The target was 17-beta-hydroxysteroid dehydrogenase 14.

Target sequence: MTSLRYEEKVALITGGSRGIGKGCVDVFVENGAKVVFCSNDDTEGQDMERNLNSRGSGKALFIYGDVTQESDIKNIVEKTVEKFGRIDCLINNAGTHPLSHTIDEFSAEDFRKLLDLNLINYFLFSMYSLPHLRKTDGNIINISSLVNQLGQEQAVTYVATKGAITSMTKALAIDEAKYNVRVNS

Starting binder, a 67-residue minibinder: SEEEKEERLEFLLEMLAALNEEYADLQAELREADDDDEEAEEIRAEAEFVWEQIEKVVIEIIRVQIQ

Backbone model:
């Protein structure tokens, strides 16, 4: 068998208990990684941790956190480093897709909340993780669904958050290249 | 090899683009349908299936990227 690609490496995955995030956790554990994943669903997260750790490859640690709270984000990154000593890959995935809406149906306050859920946590996880990623020549992968950008009507706020992730990814990739840290979407 | 990785990523991205277009078309059909219509329920089911395929392709793209 080919050696496992991520043996002895550590991945931090946000929104890892469902959907694409869960799939990412599975892939990294399958490849030998020590995976920290977070979500705000403690029951699902704990069950997933137990299941993953029973498989014999890789290791998993679930940390409960509300990604709209900066202190939770900081704590998740700190606990990752406390437990596994390093971070090699950050996958930003946490977020939500609001119900279909016109611009008239969405308040500025609702938009600010969506920004916290879909955009600001990507920035904060990146900010707290980058000192550790620079030490390992690691990478950041920002999950940004393109299906909603290509023609989805009545999603102006959601599309704005995903466009912002794309722009932030490009800018950060330029700034972090000198540390051999890759940033992709 | 890096060439094989890039070829596979290109294939997966083309597949993702096709699925994204199919999903967008289904959502447009759904906006024109009545909420209680049997046709609307069939459109929702097909859209959900296409979305699940999109998720699988994204996960595979990640798998290729970390190899």
């Amino acid at each position: 068998m080919t050696s496992l690609r991520y043996e002895e490496k550590v991945a931090l995955i946000t929104g890892g208990s469902r959907g694409i995030g869960k799939g990412c956790v599975d892939v990294f554990v399958e490849n030998g990684a020590k995976v920290v994943f977070c979500s705000n669903d403690d029951t699902e997260g704990q069950d997933m941790e137990r299941n993953l750790n029973s498989r014999g490859s890789g290791k998993a640690l679930f940390i409960y956190g509300d990604v709209t709270q900066e202190s939770d984000i900081k704590n998740i990154v700190e606990k990752t480093v406390e437990k596994f000593g390093r971070i090699d890959c950050l996958i930003n995935n946490a977020g939500t897709h609001p119900l279909s809406h016109t611009i008239d149906e969405f308040s500025a306050e609702d938009f600010r909340k969506l920004l916290d859920l879909n955009l600001i946590n990507y920035f904060l996880f990146s900010m707290y993780s980058l000192p550790h990623l620079r030490k390992t020549d690691g990478n950041i992968i920002n999950i940004s669904s393109l299906v909603n950008q290509l023609g989805q009507e009545q999603a102006v706020t959601y599309v704005a958050t995903k466009g912002a992730i794309t722009s932030m990814t490009k800018a950060l990739a330029i700034d972090e290249a000198k540390y051999n840290v890759r940033v992709n979407s | 090899s890096e060439e094989e990785k890039e070829e596979r990523l290109e294939f997966l991205l083309e597949m993702l683009a096709a699925l994204n277009e199919e999903y967008a078309d289904l959502q447009a059909e759904l906006r024109e349908a009545d909420d209680d219509d049997e046709e609307a329920e069939e459109i929702r089911a097909e859209a959900e299936f296409v979305w699940e395929q999109i998720e699988k392709v994204v996960i595979e793209i990640i798998r290729v990227q970390i190899q």

All structures and all judgements about binding reported here were computed; none was measured in an experiment.

## Round 1: E55D/I66F

Both replacements fell on the binder's helix 2. E55 packed on I20, in a target helix. I66, near the binder's C-terminus, packed on target Y6, V27, F28 and N31, while its backbone hydrogen-bonded to target R5.

If E55D/I66F was made, binding to the target was predicted to be poorer, and the parent sequence was kept. Neither new side chain could be placed with confidence. The shorter acid and the bulkier aromatic ring may each have fitted less well, but the round could not separate them.

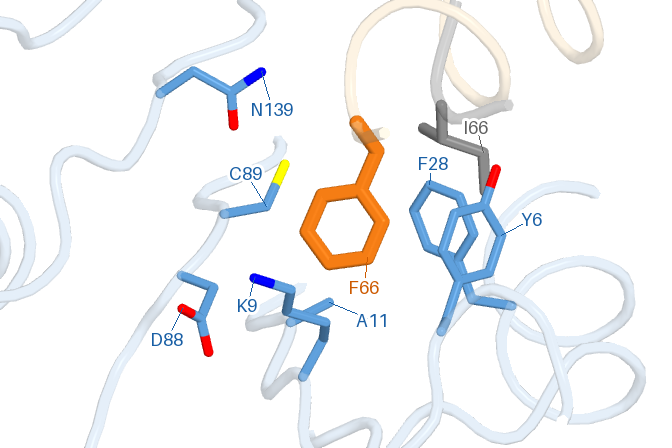
Close-up of I66F, with the old side chain in gray, the new one in orange and target residues including Y6, F28 and N139 in blue. These views use one predicted model apiece and draw its polar contacts as dashes; the discussion ignores those that don't recur across predictions.

## Round 2: E55G

This round changed position 55 alone. In the parent sequence, E55 still packed on target I20 from the binder's helix 2. Glycine removed the whole side chain.

What E55G did to binding, by prediction, was weaken it, so E55 stayed. The model gave no trustworthy placement for G55. The likely reason is size: glycine has no side chain with which to cover I20.

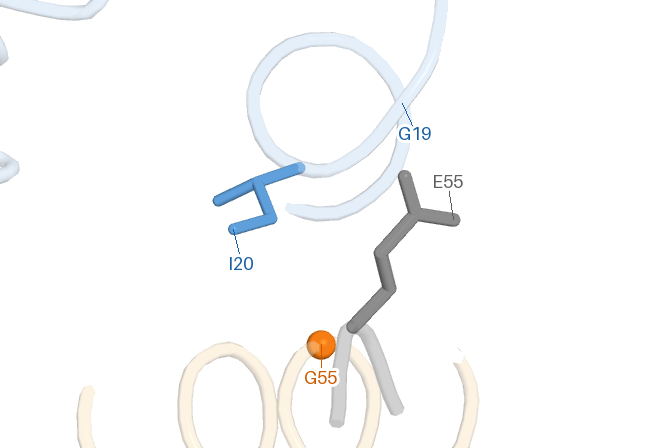
Close-up of E55G beside target residues G19 and I20.

## Round 3: L13R

L13 sat on the binder's helix 1 and made no lasting contact with the target. The replacement exchanged a greasy side chain for a long, positively charged one.

My guess, following the prediction, is that L13R strengthens binding, and it was carried into the parent sequence. R13 itself made only slight contact with target S185. Elsewhere, binder L16 now packed on target L146, and E55 reached G19. An arginine probably suits this polar edge better than a leucine, though so light a contact explains little of the gain.

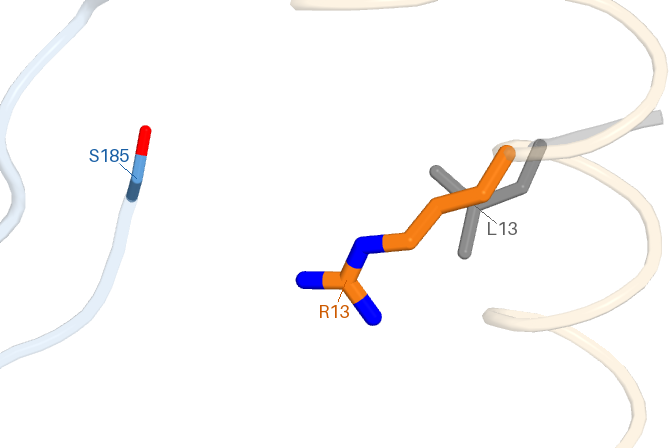
Close-up of L13R near target residue S185.

## Round 4: Q27E/I66M

Q27, on helix 1, only grazed target Q152. I66, on helix 2, packed on target Y6, V27 and F28 and kept its backbone hydrogen bond to R5. The first replacement added a negative charge; the second exchanged a branched side chain for a longer, flexible one.

With Q27E/I66M applied, binding to the target was presumably reduced, according to the model, and neither replacement was kept. E27 touched Q152 as lightly as before. M66 retained the earlier contacts, regained N31 and added a backbone hydrogen bond to Y6. R13 also hydrogen-bonded to the backbone of S185. These contacts did not explain the poorer result.

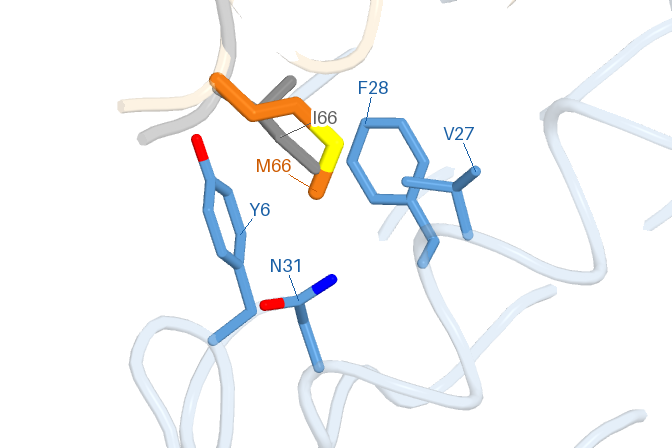
Close-up of I66M among target residues Y6, V27, F28 and N31.

## Round 5: I66H

Here position 66 was changed alone. I66 packed on target Y6, V27 and F28, with its backbone hydrogen-bonded to R5. Histidine put a polar ring in place of the aliphatic side chain.

With I66H in place, the target was predicted to be engaged far worse than by the parent sequence, which therefore stood. H66 had no reliable position in the model. A likely reason is polarity, since histidine is a poorer match than isoleucine for a largely nonpolar surface.

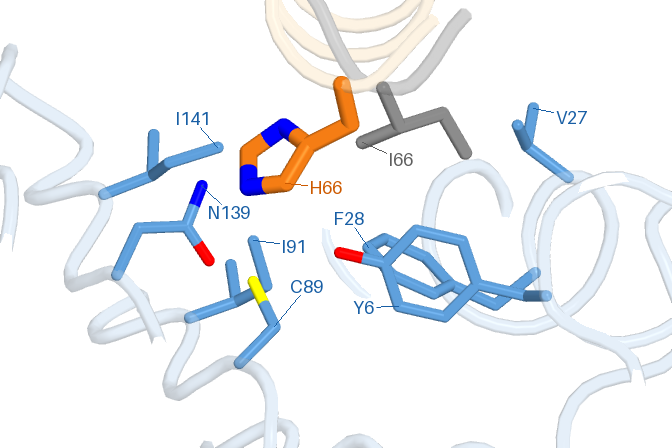
Close-up of I66H, laid onto the earlier design's pose, with target residues including Y6, V27, F28 and I141.

## Round 6: N20E/V58H/Q65M

N20, on helix 1, packed on target L146. On helix 2, V58 packed on I20, and Q65 lightly touched I141, N184 and S185. The replacements introduced an acid at 20, a polar ring at 58 and a nonpolar chain at 65.

If N20E/V58H/Q65M was made, binding to the target was predicted to be better, and all three entered the parent sequence. E20 hydrogen-bonded to S145 and to the backbone of L146, and packed on S145. H58 still packed on I20, while M65 now packed firmly on I141 and N184. Two contacts were lost: L16 with L146, and R31 with the backbone of E153. The new polar bonds at 20 and the nonpolar contact at 65 may both have helped, but the gain belonged to the set.

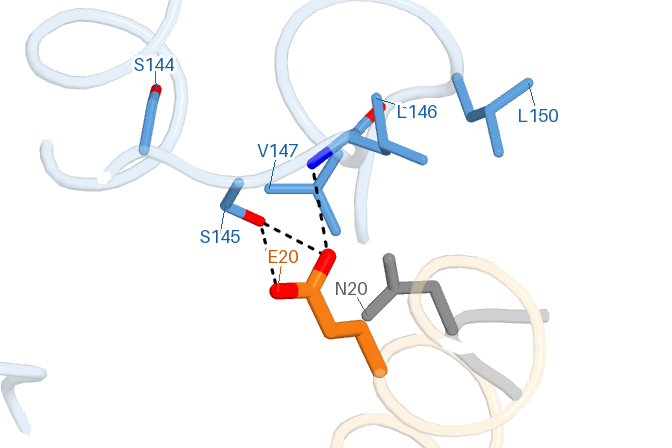
Close-up of N20E with target residues S144, S145, L146, V147 and L150.

## Round 7: E10R/I59V

E10, on helix 1, had no steady target contact. I59, on helix 2, packed on target I20 and G23. One replacement reversed a charge; the other trimmed a nonpolar side chain slightly.

What E10R/I59V did to binding, by prediction, was strengthen it, and both replacements were carried forward. R10 still made no lasting contact. V59 packed on G23 but no longer on I20, while I66 regained V27. The smaller valine may have let the helices settle together more easily, but the contacts did not show which replacement mattered.

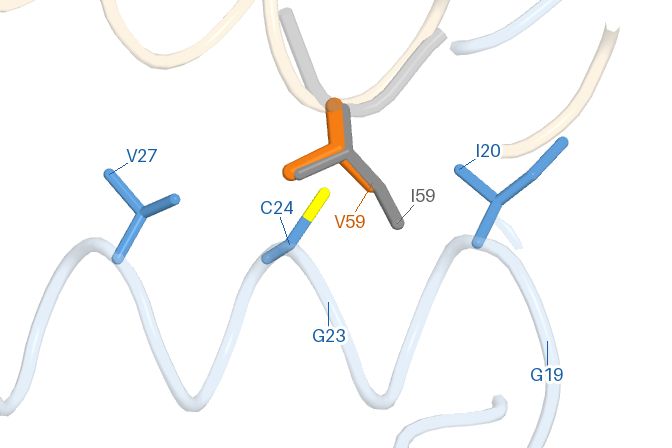
Close-up of I59V with target residues G19, I20, G23, C24 and V27.

## Round 8: R63Q/I66L

Both positions lay on helix 2. R63 packed on target V27 and formed a salt bridge with E30. I66 packed on Y6, V27, F28 and N31.

My guess, based on the prediction, is that R63Q/I66L weakens binding severely, so the parent sequence was unchanged. Q63 kept V27 but lost the salt bridge. L66 kept Y6 and F28, gave up V27 and N31, and turned to N139 and I141. E20 also stopped packing on S145. Loss of the positive charge opposite E30 probably contributed, although the leucine's share could not be separated.

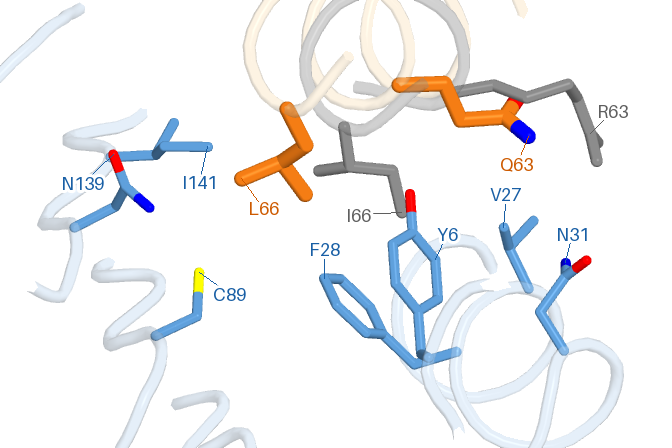
Close-up of I66L and R63Q with target residues including Y6, V27, F28, N139 and I141.

## Round 9: E55D/V59A

E55 packed on target G19 and I20, and V59, one helical turn along, packed on G23. Both replacements shortened a side chain on helix 2.

With E55D/V59A applied, binding to the target was presumably much reduced, as the model saw it, and neither was adopted. No confident placement was found for D55 or A59. Lost bulk against the target helix is the likely reason, shared between two positions that this round did not separate.

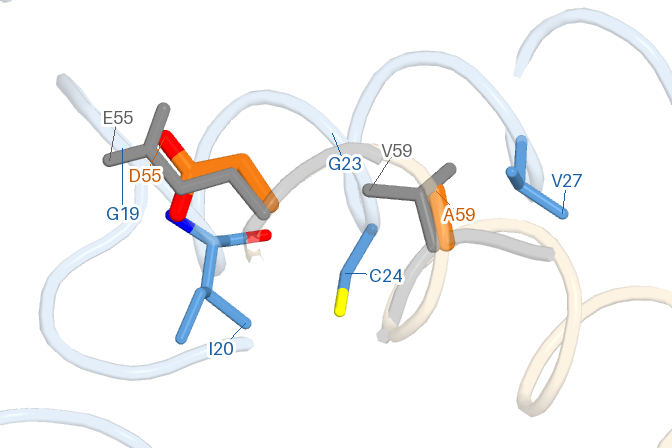
Close-up of V59A and E55D with target residues G19, I20, G23, C24 and V27.

## Round 10: H58V

H58, on helix 2, packed on target I20. This single replacement restored the valine of the starting binder.

With H58V in place, the target was predicted to be engaged worse than by the parent sequence, and H58 was retained. V58 packed on I20 just as histidine had, so the listed contact did not account for the drop. Histidine's polarity may matter near this loop-bordered part of the target.

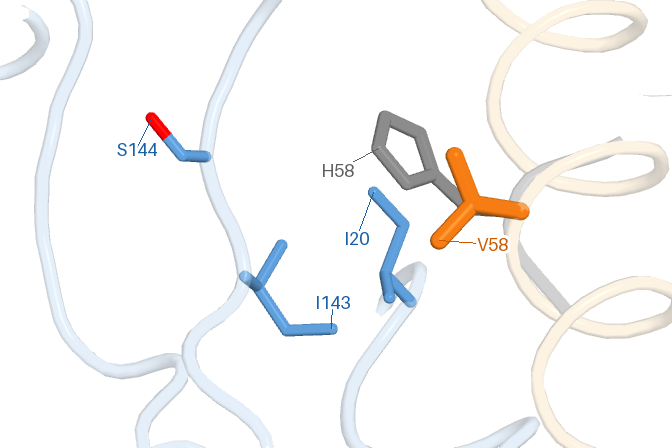
Close-up of H58V with target residues I20, I143 and S144.

## Round 11: E20K/I62L

E20, on helix 1, hydrogen-bonded to target S145 and the backbone of L146, and packed on both residues. I62, on helix 2, packed on C24, I141 and I143. The first replacement reversed a charge; the second kept a nonpolar side chain but changed its shape.

If E20K/I62L was made, binding to the target was predicted to be far poorer, and the parent sequence stood. Neither K20 nor L62 could be positioned confidently. Loss of the acid at 20 is a plausible cause, but L62 may have contributed.

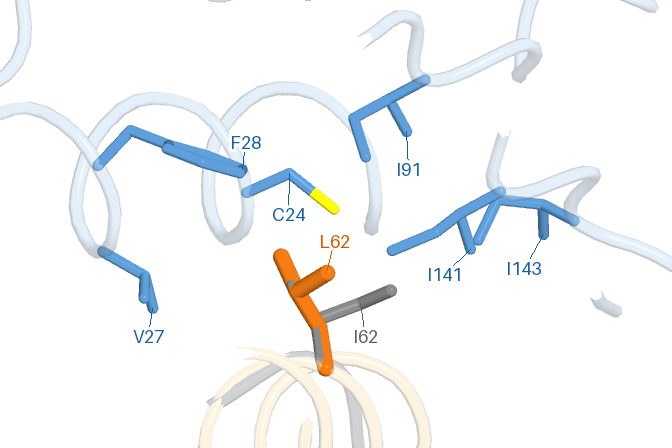
Close-up of I62L with target residues including C24, V27, F28, I141 and I143.

## Round 12: E20L/I66V

E20 held the same contacts with S145 and L146. I66 packed on target Y6, V27, F28 and N31. These replacements put a nonpolar side chain at 20 and a smaller one at 66.

What E20L/I66V did to binding, by prediction, was weaken it greatly, and neither was kept. L20 still packed on L146 but lost every hydrogen bond. V66 kept Y6 and F28 and gained a backbone hydrogen bond to R5, but lost V27 and N31. R31 lost its bonds to the S100 backbone, E105 and Q154. Leucine's lack of polarity at 20 probably hurt, though the two effects remained entangled.

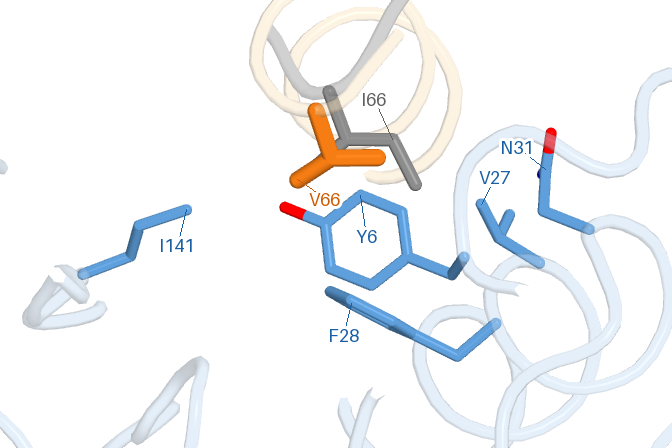
Close-up of I66V with target residues Y6, V27, F28, N31 and I141.

## Round 13: R31N/I62L/Q67M

R31, on helix 1, formed a salt bridge with target E105, hydrogen-bonded to Q154 and the backbone of S100, and packed on Q154. I62 packed on C24, I141 and I143. Q67, at the binder's end, hydrogen-bonded to R5 through its backbone.

My guess, from the prediction, is that R31N/I62L/Q67M weakens binding, so none was adopted. N31 hydrogen-bonded to S100 and packed on Q154, but lost E105. L62 kept C24 and exchanged I141 and I143 for V27 and F28. M67 kept its backbone bond. Losing the charge opposite E105 is one likely factor among three changes.

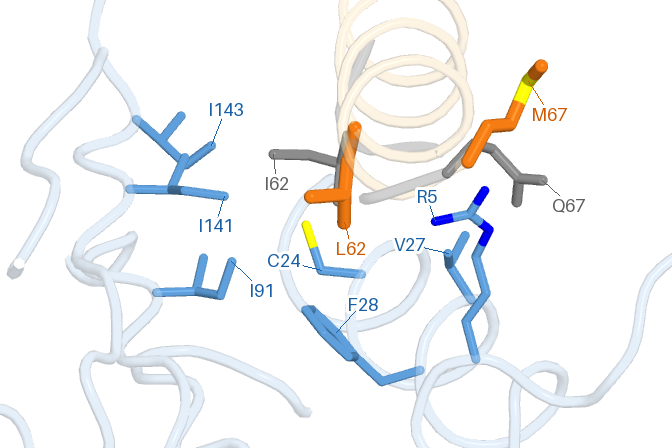
Close-up of I62L and Q67M with target residues including R5, C24, F28, I141 and I143.

## Round 14: L16Y/E20S

Both positions were on helix 1. L16 packed on target L146, and E20 hydrogen-bonded to S145 and the backbone of L146 while packing on both. The replacements brought an aromatic ring to 16 and a short, neutral side chain to 20.

With L16Y/E20S applied, binding to the target was presumably reduced, in the model's estimate, and the parent sequence was retained. Y16 packed on L146 and hydrogen-bonded to its backbone, but S20 touched only V147. R31 shifted from S100, E105 and Q154 to a salt bridge with E153. Serine is probably too short to replace the acid's contacts, though tyrosine's effect was not isolated.

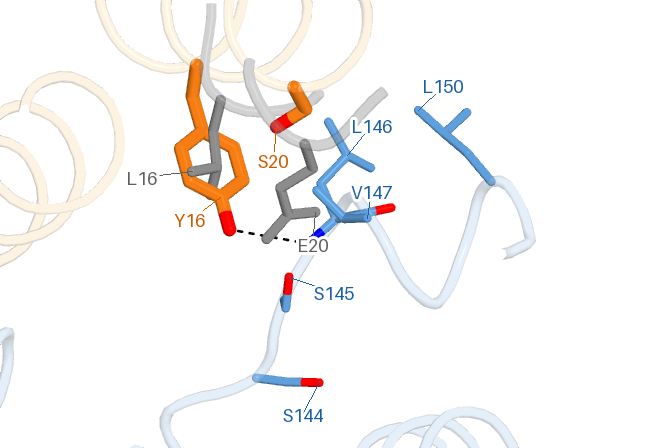
Close-up of E20S and L16Y with target residues S144, S145, L146, V147 and L150.

## Round 15: A18G/I62V

A18, on helix 1, made no steady target contact. I62, on helix 2, packed on target C24, I141 and I143. Both replacements made the side chain smaller.

With A18G/I62V in place, the target was predicted to be engaged better than by the parent sequence, and both were carried forward. G18 remained without a lasting contact. V62 kept C24 and I141 but released I143. E20 gained packing on V147 and a hydrogen bond to its backbone, and V59 again packed on I20. The slimmer valine may have allowed a closer fit, but the contribution of G18 was not separated.

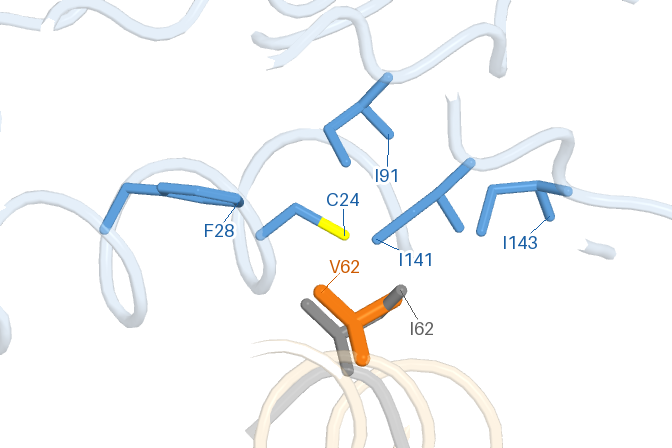
Close-up of I62V with target residues C24, F28, I91, I141 and I143.

## Round 16: A28F/H58P/I66Q

A28, on helix 1, barely met target E153. On helix 2, H58 packed on I20 and I143 and hydrogen-bonded to the backbone of S144; I66 packed on Y6 and F28, with its backbone bonded to R5.

If A28F/H58P/I66Q was made, binding to the target was predicted to be far poorer, and none was adopted. F28 of the binder packed on E153. P58 kept only I20. Q66 kept its former contacts, reached I141 and hydrogen-bonded to N139. Contacts from L16 to L146, E20 to the L146 backbone, and E55 to G19 disappeared. Proline's nonpolar side chain could not replace histidine's hydrogen bond, which may explain part of the loss.

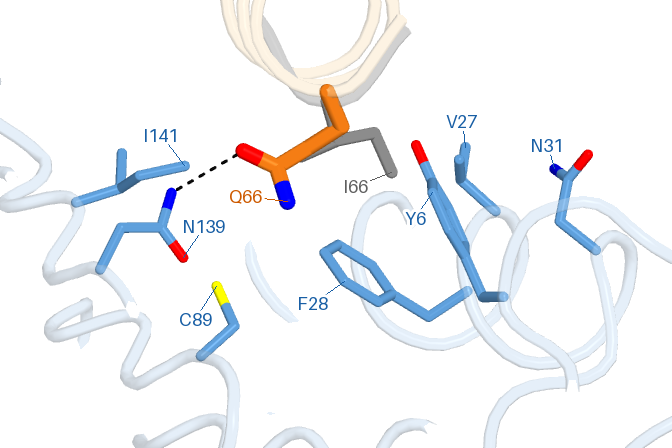
Close-up of I66Q with target residues including Y6, V27, F28, N139 and I141.

## The final design

The best design overall was the one from round 15, predicted to bind far better than the starting binder. It carried E10R, L13R, A18G, N20E, V58H, I59V, I62V and Q65M.

Final sequence: SEEEKEERLRFLREMLAGLEEEYADLQAELREADDDDEEAEEIRAEAEFVWEQIEKVHVEIVRVMIQ

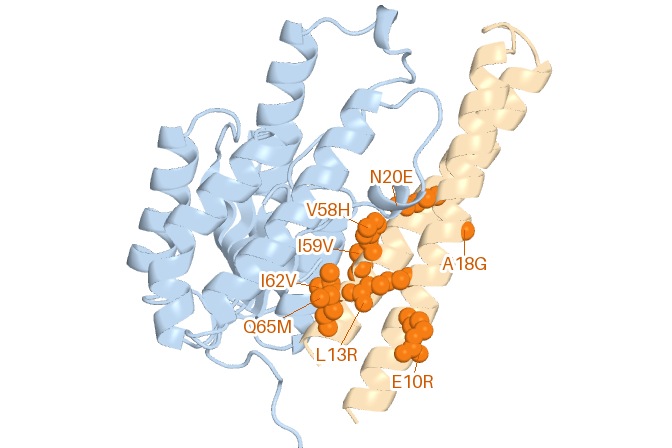
The whole final complex, with the target in pale blue, the binder in pale orange and the side chains that differ from the start as orange spheres.

## What this target wants from a binder

The predictions favored a nonpolar strip on helix 2 flanked by well-placed polar and charged groups. At 59 and 62, valine served against target I20, G23, C24 and I141. Alanine at 59 and leucine at 62 appeared only in poorer combinations, so avoiding them is sensible but not proven. M65 added nonpolar contact with I141 and N184, again as part of a set.

Position 66 favored isoleucine, against target Y6 and F28. Histidine alone was predicted to be far worse; phenylalanine, methionine, leucine, valine and glutamine also fared worse, but always alongside other changes. Holding the same contacts was not enough there.

E55 should be kept: glycine alone was predicted to be worse, and aspartate appeared only in weaker pairs. At 58, histidine was favored over valine in a direct comparison, and its bond to the S144 backbone in the final model offers a possible reason.

On helix 1, the predictions favored an acid at 20, facing S145, L146 and V147. Lysine, leucine and serine all accompanied poorer results, though never alone. R13 was favored in its own test near S185. Arginines at 31 and 63 paired with target acids E105 and E30; neutral replacements weakened those links, within combinations that were predicted to be worse. L16, packing on L146, also seems worth keeping, with less certainty.